The starting design is a nanobody modelled against a BolA family transcriptional regulator from Pseudomonadota, which it meets with CDR2, CDR3 and part of its framework. All structures and effects here come from prediction, and none has been confirmed by experiment.

Target: MNNDKLISEVKELLSKRFNTTRIEIIDDSENHVGHSGNSGGAHLNLEIVSVDFEGLSRVERHKFIYKCLDGFIPVKIHALKVLALSPSEL

Starting nanobody: EVQLVESGGGLVQAGGSLRLSCVASGITVSSVVLAWYRQPPGNERDWVATINGGKTYYADSVKGRFTVSRDNAKNTLYLQMNSLEPEDTATYYCWDFNNAIWGQGTLVTVSS

Backbone model:
């Protein structure tokens, strides 16, 4: 699995954009073998906890996360599952 | 162009009060998520308070002492700081979450 640099770049960008207490990224790309080759974009599962999400709906949180990552989606990141939580929801 | 300009910082004795202002241009303060952050000398920025859709949220360290509010007619965000302590000494920043824009900051020094 050769997505480690991508994951590090995504974590760095998210931590600069959001005031985060936790970012976890799991590369789920091997569970999607058979898509147009393994050289396609990554399939990532993101869990992110940020105080910036207090009072935002799930839709709003996803909107801002995807906007932050728009230089990666859809080419480098083919699929992104997002769990975005505020500290009060833990 | 979105701009945020903080003011109202200064030197205050412990137990005192101070009101910070953040005047916005290029946005309507009621249409975005706004927050106050602070950066103590030699430390990282810490979240202080957020206002979104008329609801307010506070860090545990300031609950009951600080109040965030806005004045839509003046397009201004406020932070009322009461019962100030020396550990509240920091540069205070206004943050527009929607546009990812910081203000320039205003220094608050709380002396014992």
């Amino acid at each position: 699995m050769n997505n480690d640099k991508l994951i590090s770049e995504v974590k760095e960008l998210l931590s600069k954009r959001f005031n985060t207490t936790r970012i976890e990224i799991i590369d789920d790309s091997e569970n999607h073998v058979g898509h147009s080759g393994n050289s396609g974009g990554a399939h990532l599962n993101l869990e992110i906890v940020s105080v910036d999400f207090e009072g935002l709906s799930r839709v709003e949180r996803h909107k801002f996360i995807y906007k932050c990552l728009d230089g990666f989606i859809p080419v480098k990141i083919h699929a992104l599952k997002v769990l975005a939580l505020s500290p009060s929801e833990l | 162009e979105v701009q945020l300009v903080e003011s109202g910082g200064g030197l205050v004795q412990a137990g005192g009060s101070l009101r910070l202002s953040c005047v916005a241009s290029g946005i309507t303060v009621s249409s975005v998520v706004l927050a106050w952050y602070r950066q103590p000398p030699g430390n990282e920025r810490d979240w202080v308070a957020t206002i979104n859709g008329g609801k307010t949220y506070y860090a545990d360290s300031v609950k009951g002492r600080f109040t965030v509010s806005r004045d839509n007619a003046k397009n201004t965000l406020y932070l009322q700081m009461n019962s100030l302590e020396p550990e509240d000494t920091a540069t205070y920043y206004c943050w527009d979450f929607n546009n990812a824009i910081w203000g320039q900051g205003t220094l608050v020094t709380v002396s014992s």

Numbering is sequential along each chain, with no antibody scheme. In CDR3, Phe97 lies among target Arg17, Phe18, Asp52, Leu56 and Phe64, and hydrogen-bonds to Arg17 through its backbone. Binder Asn98 rests on target Phe64, and binder Ala100 on target Arg17. CDR2 residues Asn52 and Tyr57 face the target loop around Gly55. In the framework, Tyr37 meets target Asn19 and Asp52, while Trp47 covers target Val51.

Each mutation is made in the binder, on the best design so far, called the parent.

Q: What does Ala100Asn do in CDR3?

A: It is predicted to boost binding, and this design becomes the parent. Asparagine keeps alanine's contact with target Arg17, and binder Trp95 now reaches target Asp52. A small polar amide may suit the charged arginine, though no new hydrogen bond appears.

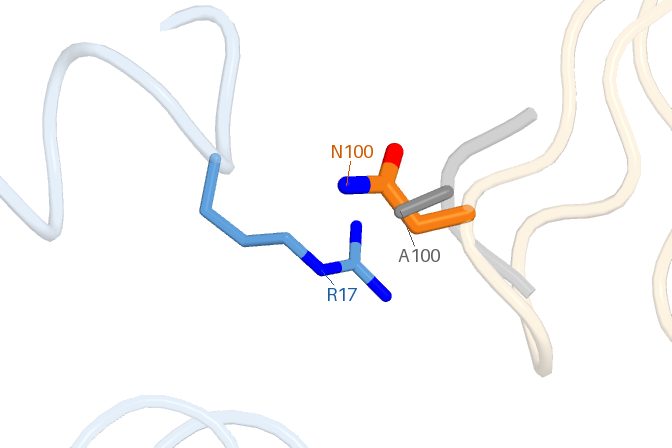
Ala100Asn beside target Arg17, with the old side chain gray, the new one orange and target residues blue. Throughout, dashed lines are the polar contacts of just the one model drawn; the text follows the consensus of the predictions, so the two can differ.

Q: How does Phe97Trp, also in CDR3, fare?

A: It ranks far lower. Phenylalanine sits against target Phe18, Asp52, Leu56 and Phe64, whereas the tryptophan design has no reliable placement. The larger indole may not fit this mostly hydrophobic patch.

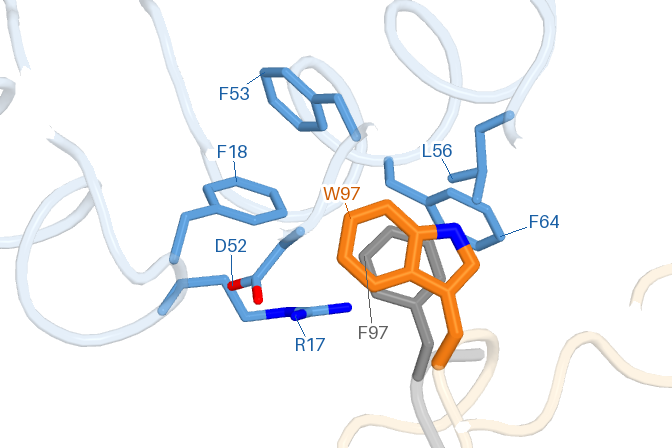
Phe97Trp among target Arg17, Phe18, Asp52, Leu56 and Phe64.

Q: What follows from Tyr57Lys in CDR2?

A: It is predicted to diminish binding sharply. Tyrosine lies against target Gly55, and with lysine the complex is uncertain. A flat ring can cover the exposed backbone at a glycine, but the contacts do not establish that it is needed.

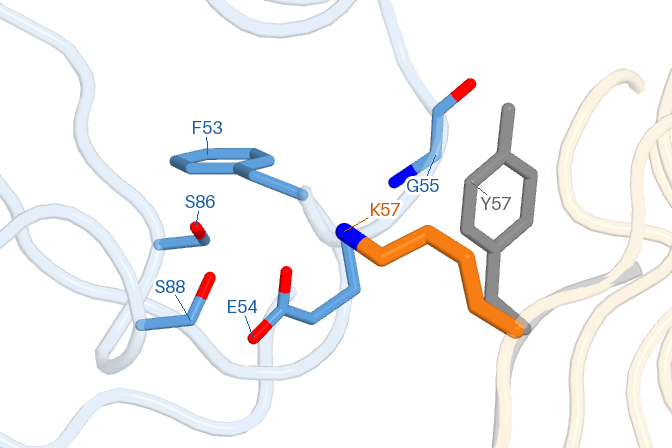
Tyr57Lys laid onto the parent's pose, near target Glu54 and Gly55.

Q: What about Thr50Tyr in CDR2?

A: It is computed to be strongly unfavorable. Threonine only grazes target Glu54, and the variant finds no convincing position. There may be too little room for a ring beside this target loop.

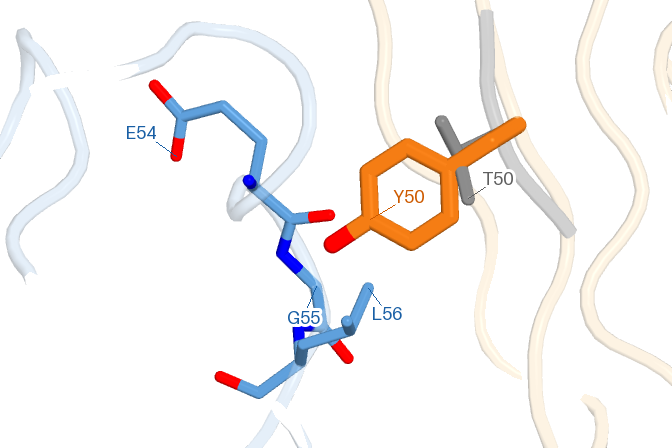
Thr50Tyr laid onto the parent's pose, near target Glu54, Gly55 and Leu56.

Q: How does Asn98Ile in CDR3 compare with the parent?

A: It comes out far behind in the prediction. Asparagine touches target Phe64, but the isoleucine design cannot be placed with confidence. Although a hydrophobic residue seems a natural partner for phenylalanine, its branched shape may crowd the site or strain CDR3.

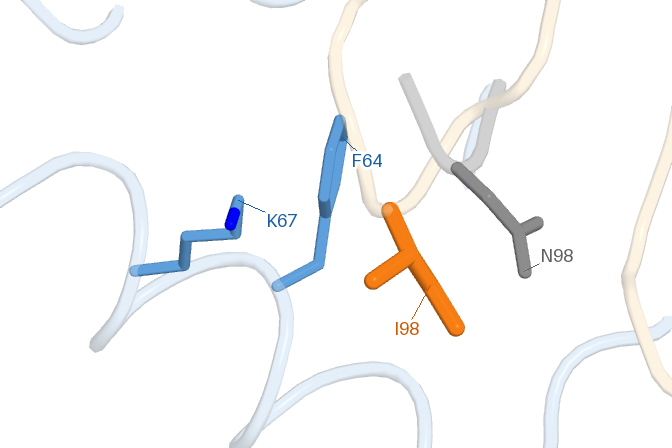
Asn98Ile near target Phe64 and Lys67.

Q: What is the effect of Asn52Ala in CDR2?

A: It is predicted to be severely deleterious. The asparagine hydrogen-bonds to the backbone of target Gly55, which a methyl side chain cannot do. No dependable arrangement emerges, suggesting that this bond helps anchor CDR2.

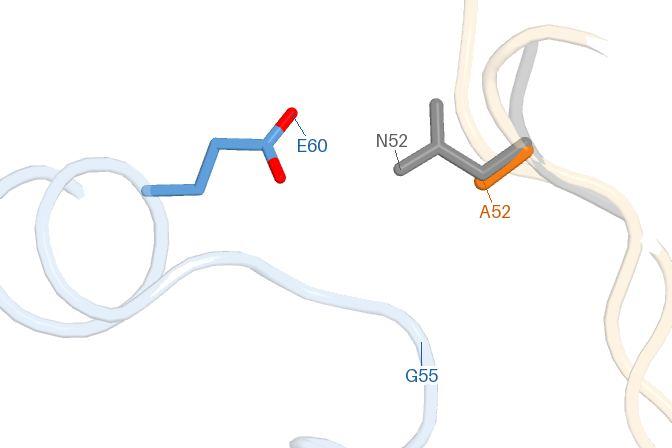
Asn52Ala laid onto the parent's pose, near target Gly55 and Glu60.

Q: Where does Asn100Lys rank?

A: It ranks much lower. Asparagine rests on target Arg17, while the lysine design's placement is doubtful. A long, positive side chain may be repelled by the arginine.

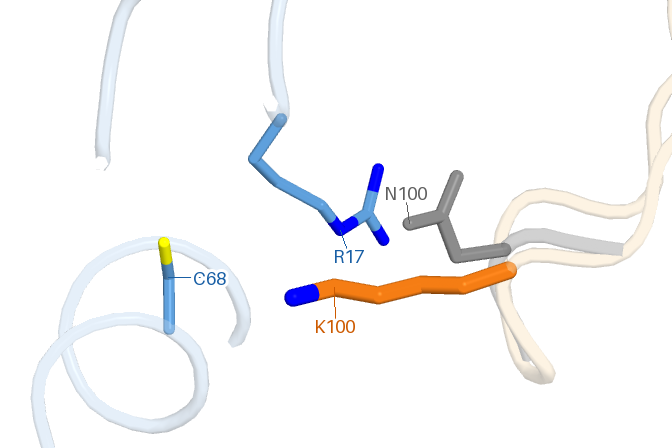
Asn100Lys laid onto the parent's pose, near target Arg17 and Cys68.

Q: And Asn100Leu?

A: This design also falls far behind in the prediction, and its position on the target is unresolved. Leucine is close to asparagine in shape but nonpolar, so polarity may matter beside target Arg17.

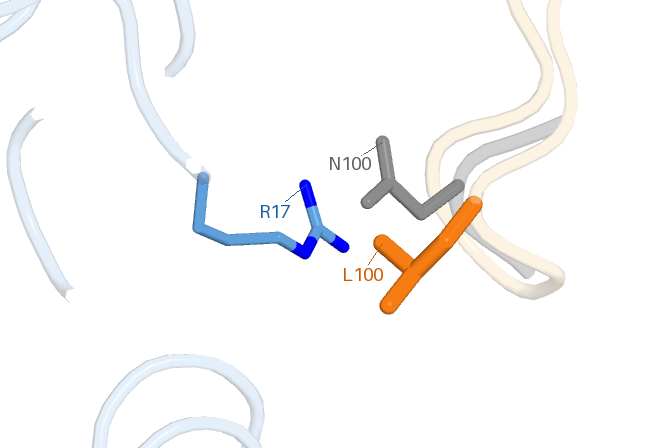
Asn100Leu laid onto the parent's pose, beside target Arg17.

Q: What happens with Phe97Arg?

A: It is computed to be highly unfavorable, with no trustworthy model of the complex. Arginine could in principle pair with target Asp52, but it replaces a ring lying against target Phe18, Leu56 and Phe64. Putting a long, charged group there is probably costly.

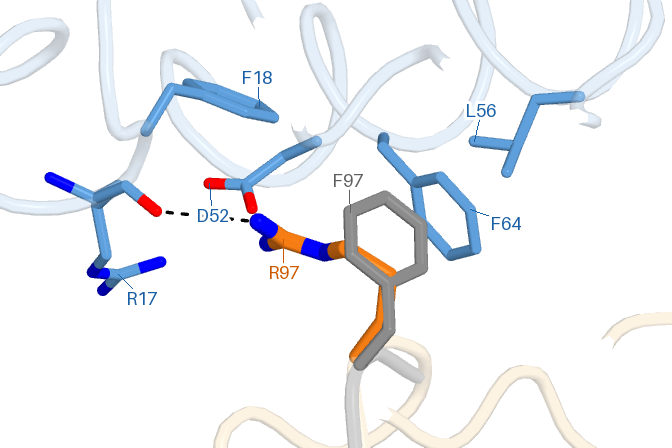
Phe97Arg among target Arg17, Phe18, Asp52, Leu56 and Phe64.

Q: How does Asn98Ser fare?

A: It is predicted to be beneficial and is carried forward. Serine keeps the contact with target Phe64, and neighboring binder Phe97 gains packing against target Arg17. A smaller polar residue may let CDR3 settle more closely.

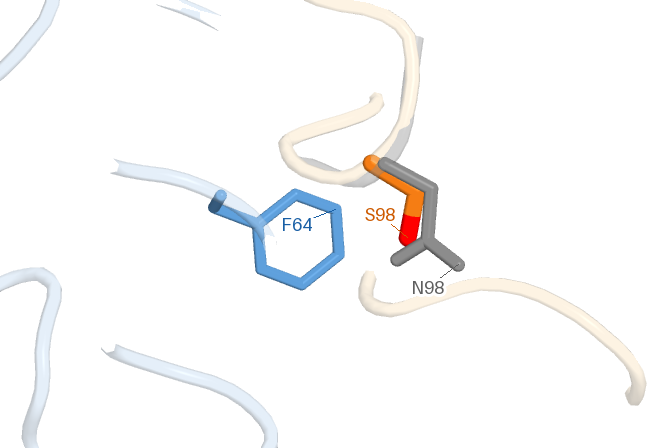
Asn98Ser beside target Phe64.

Q: What does Tyr57Lys do on the parent carrying Ser98?

A: It again ranks far lower. The tyrosine that lies against target Gly55 is gone, and the lysine design remains without a credible placement. Ser98 does not appear to compensate.

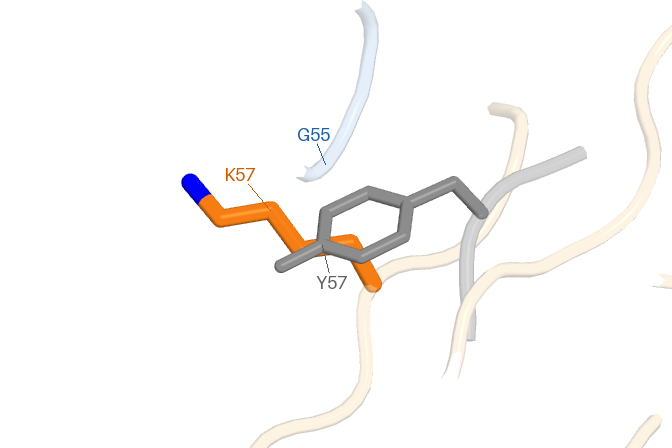
Tyr57Lys beside target Gly55.

Q: What is the effect of Asn100Glu?

A: It is predicted to diminish binding greatly. Glutamate goes beyond asparagine's simple packing to form salt bridges with target Arg17 and Lys67, and binder Tyr37 gains packing against target Asp52.

However, the hydrogen bonds from binder Tyr37 to target Asn19 and from the binder Phe97 backbone to target Arg17 disappear, as does binder Trp95's contact with target Asp52. The charge pairs seem to come at the expense of the wider interface.

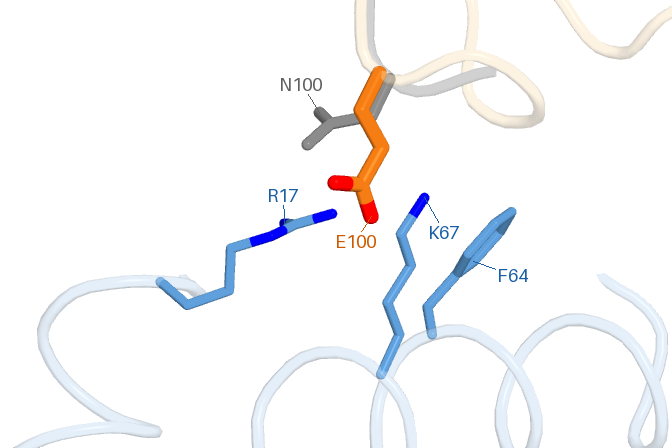
Asn100Glu with the old binder laid onto the new pose, near target Arg17, Phe64 and Lys67.

Q: How does Phe97Leu compare?

A: It comes out ahead in the prediction and becomes the parent. Leucine keeps the backbone hydrogen bond to target Arg17 and still touches target Asp52 and Phe64, but gives up packing against Arg17, Phe18 and Leu56. Lost contacts do not explain a gain, though a compact hydrophobic side chain may fit with less strain.

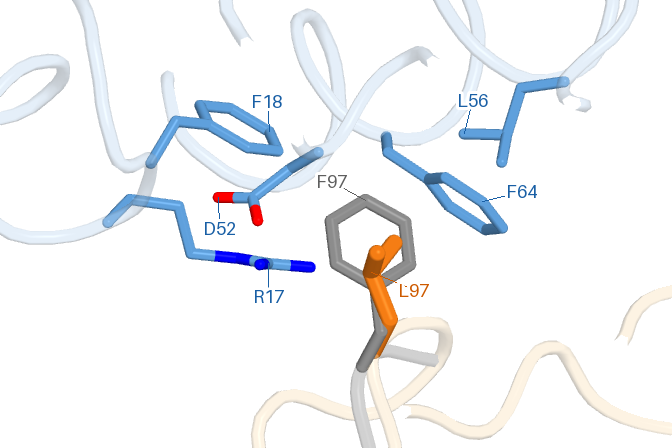
Phe97Leu among target Arg17, Phe18, Asp52, Leu56 and Phe64.

Q: What about Asn100Gln?

A: It is predicted to be strongly deleterious, and the complex becomes uncertain. Glutamine offers target Arg17 the same amide as asparagine on a chain one carbon longer, so length appears to matter as well as polarity.

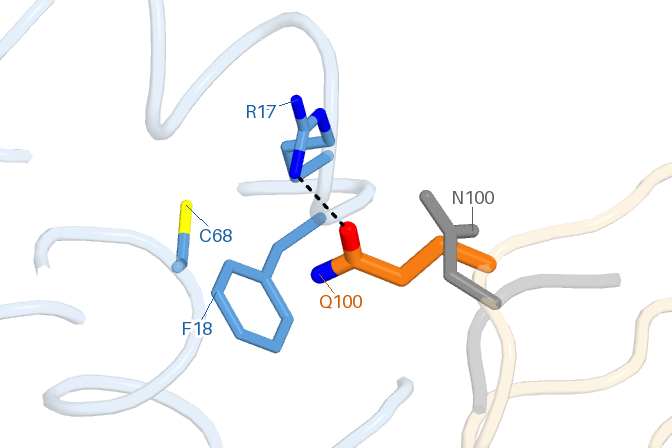
Asn100Gln near target Arg17, Phe18 and Cys68.

Q: What does Ser98Asp do?

A: It is predicted to be neutral, and the parent keeps serine. Aspartate also touches target Phe64, while binder Leu97 picks up a contact with target Leu56. The position seems to accept short polar residues, even a negative one.

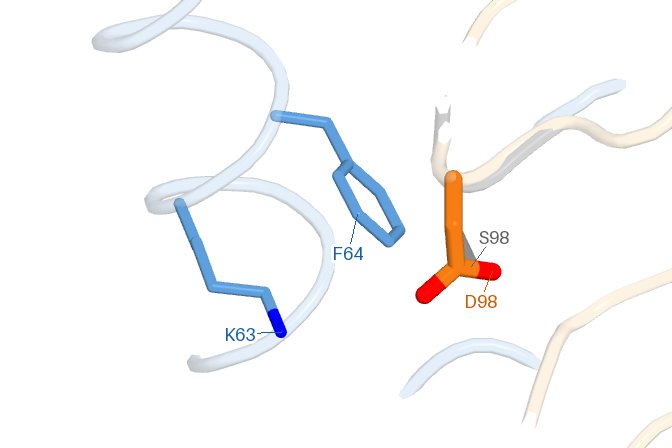
Ser98Asp near target Lys63 and Phe64.

Q: How does the reversion Asn100Ala fare?

A: It ranks far lower. Alanine still touches target Arg17, and binder Tyr37 gains packing against target Asn19, but binder Trp95 loses target Asp52. That contact arrived with Ala100Asn, so asparagine may act partly by positioning the rest of CDR3.

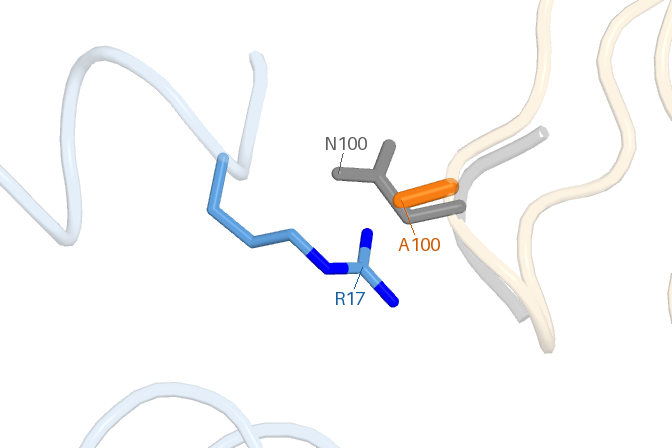
Asn100Ala beside target Arg17.

Q: What does Tyr57Lys do on the parent carrying Leu97?

A: It ranks about level, and tyrosine stays. Lysine keeps the contact with target Gly55 and adds one with Glu54, without a salt bridge. This parent differs from the one in the previous Tyr57Lys design only by Phe97Leu, which may make the interface less dependent on the ring. The contacts do not show how.

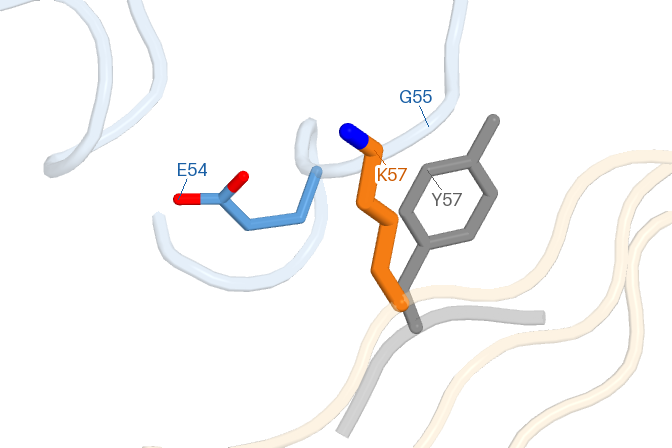
Tyr57Lys near target Glu54 and Gly55.

The best design overall combines Ala100Asn, Asn98Ser and Phe97Leu, all in CDR3. It ranks far above the start, and its interface is predicted with confidence.

Final nanobody: EVQLVESGGGLVQAGGSLRLSCVASGITVSSVVLAWYRQPPGNERDWVATINGGKTYYADSVKGRFTVSRDNAKNTLYLQMNSLEPEDTATYYCWDLSNNIWGQGTLVTVSS

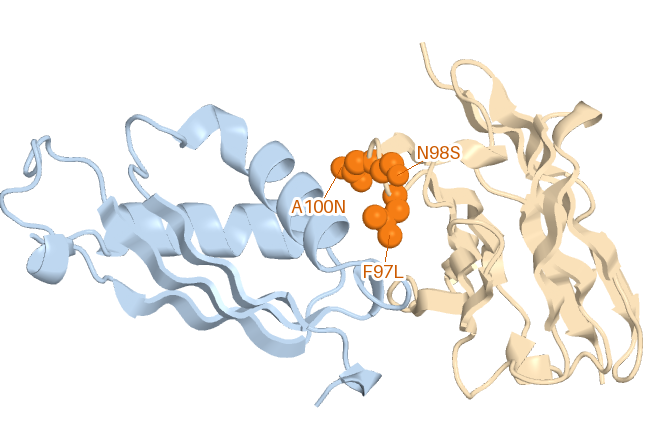
The final complex, with the target pale blue, the binder pale orange and the side chains that differ from the start as orange spheres.

Against this target, the predictions favor a CDR3 of modestly sized residues. Binder position 97 does best with hydrophobic leucine against target Asp52 and Phe64, its backbone bonded to Arg17. Position 98 suits a short polar residue, serine or aspartate, beside target Phe64. Position 100 prefers asparagine against target Arg17 over every alternative tried.

In CDR2, the predictions favor keeping Asn52, which in the final model hydrogen-bonds to target Gly55 and Glu60. Tyrosine is the safer choice at binder position 57, since lysine is tolerated only in the design with Leu97. Binder Val33, Tyr37, Trp47 and Trp95 complete the interface but are never varied, so their preferences are unknown.

The predictions argue against tryptophan or arginine at binder position 97, isoleucine at 98, tyrosine at 50 and alanine at 52. They also disfavor adding salt bridges at position 100 when existing hydrogen bonds are the price.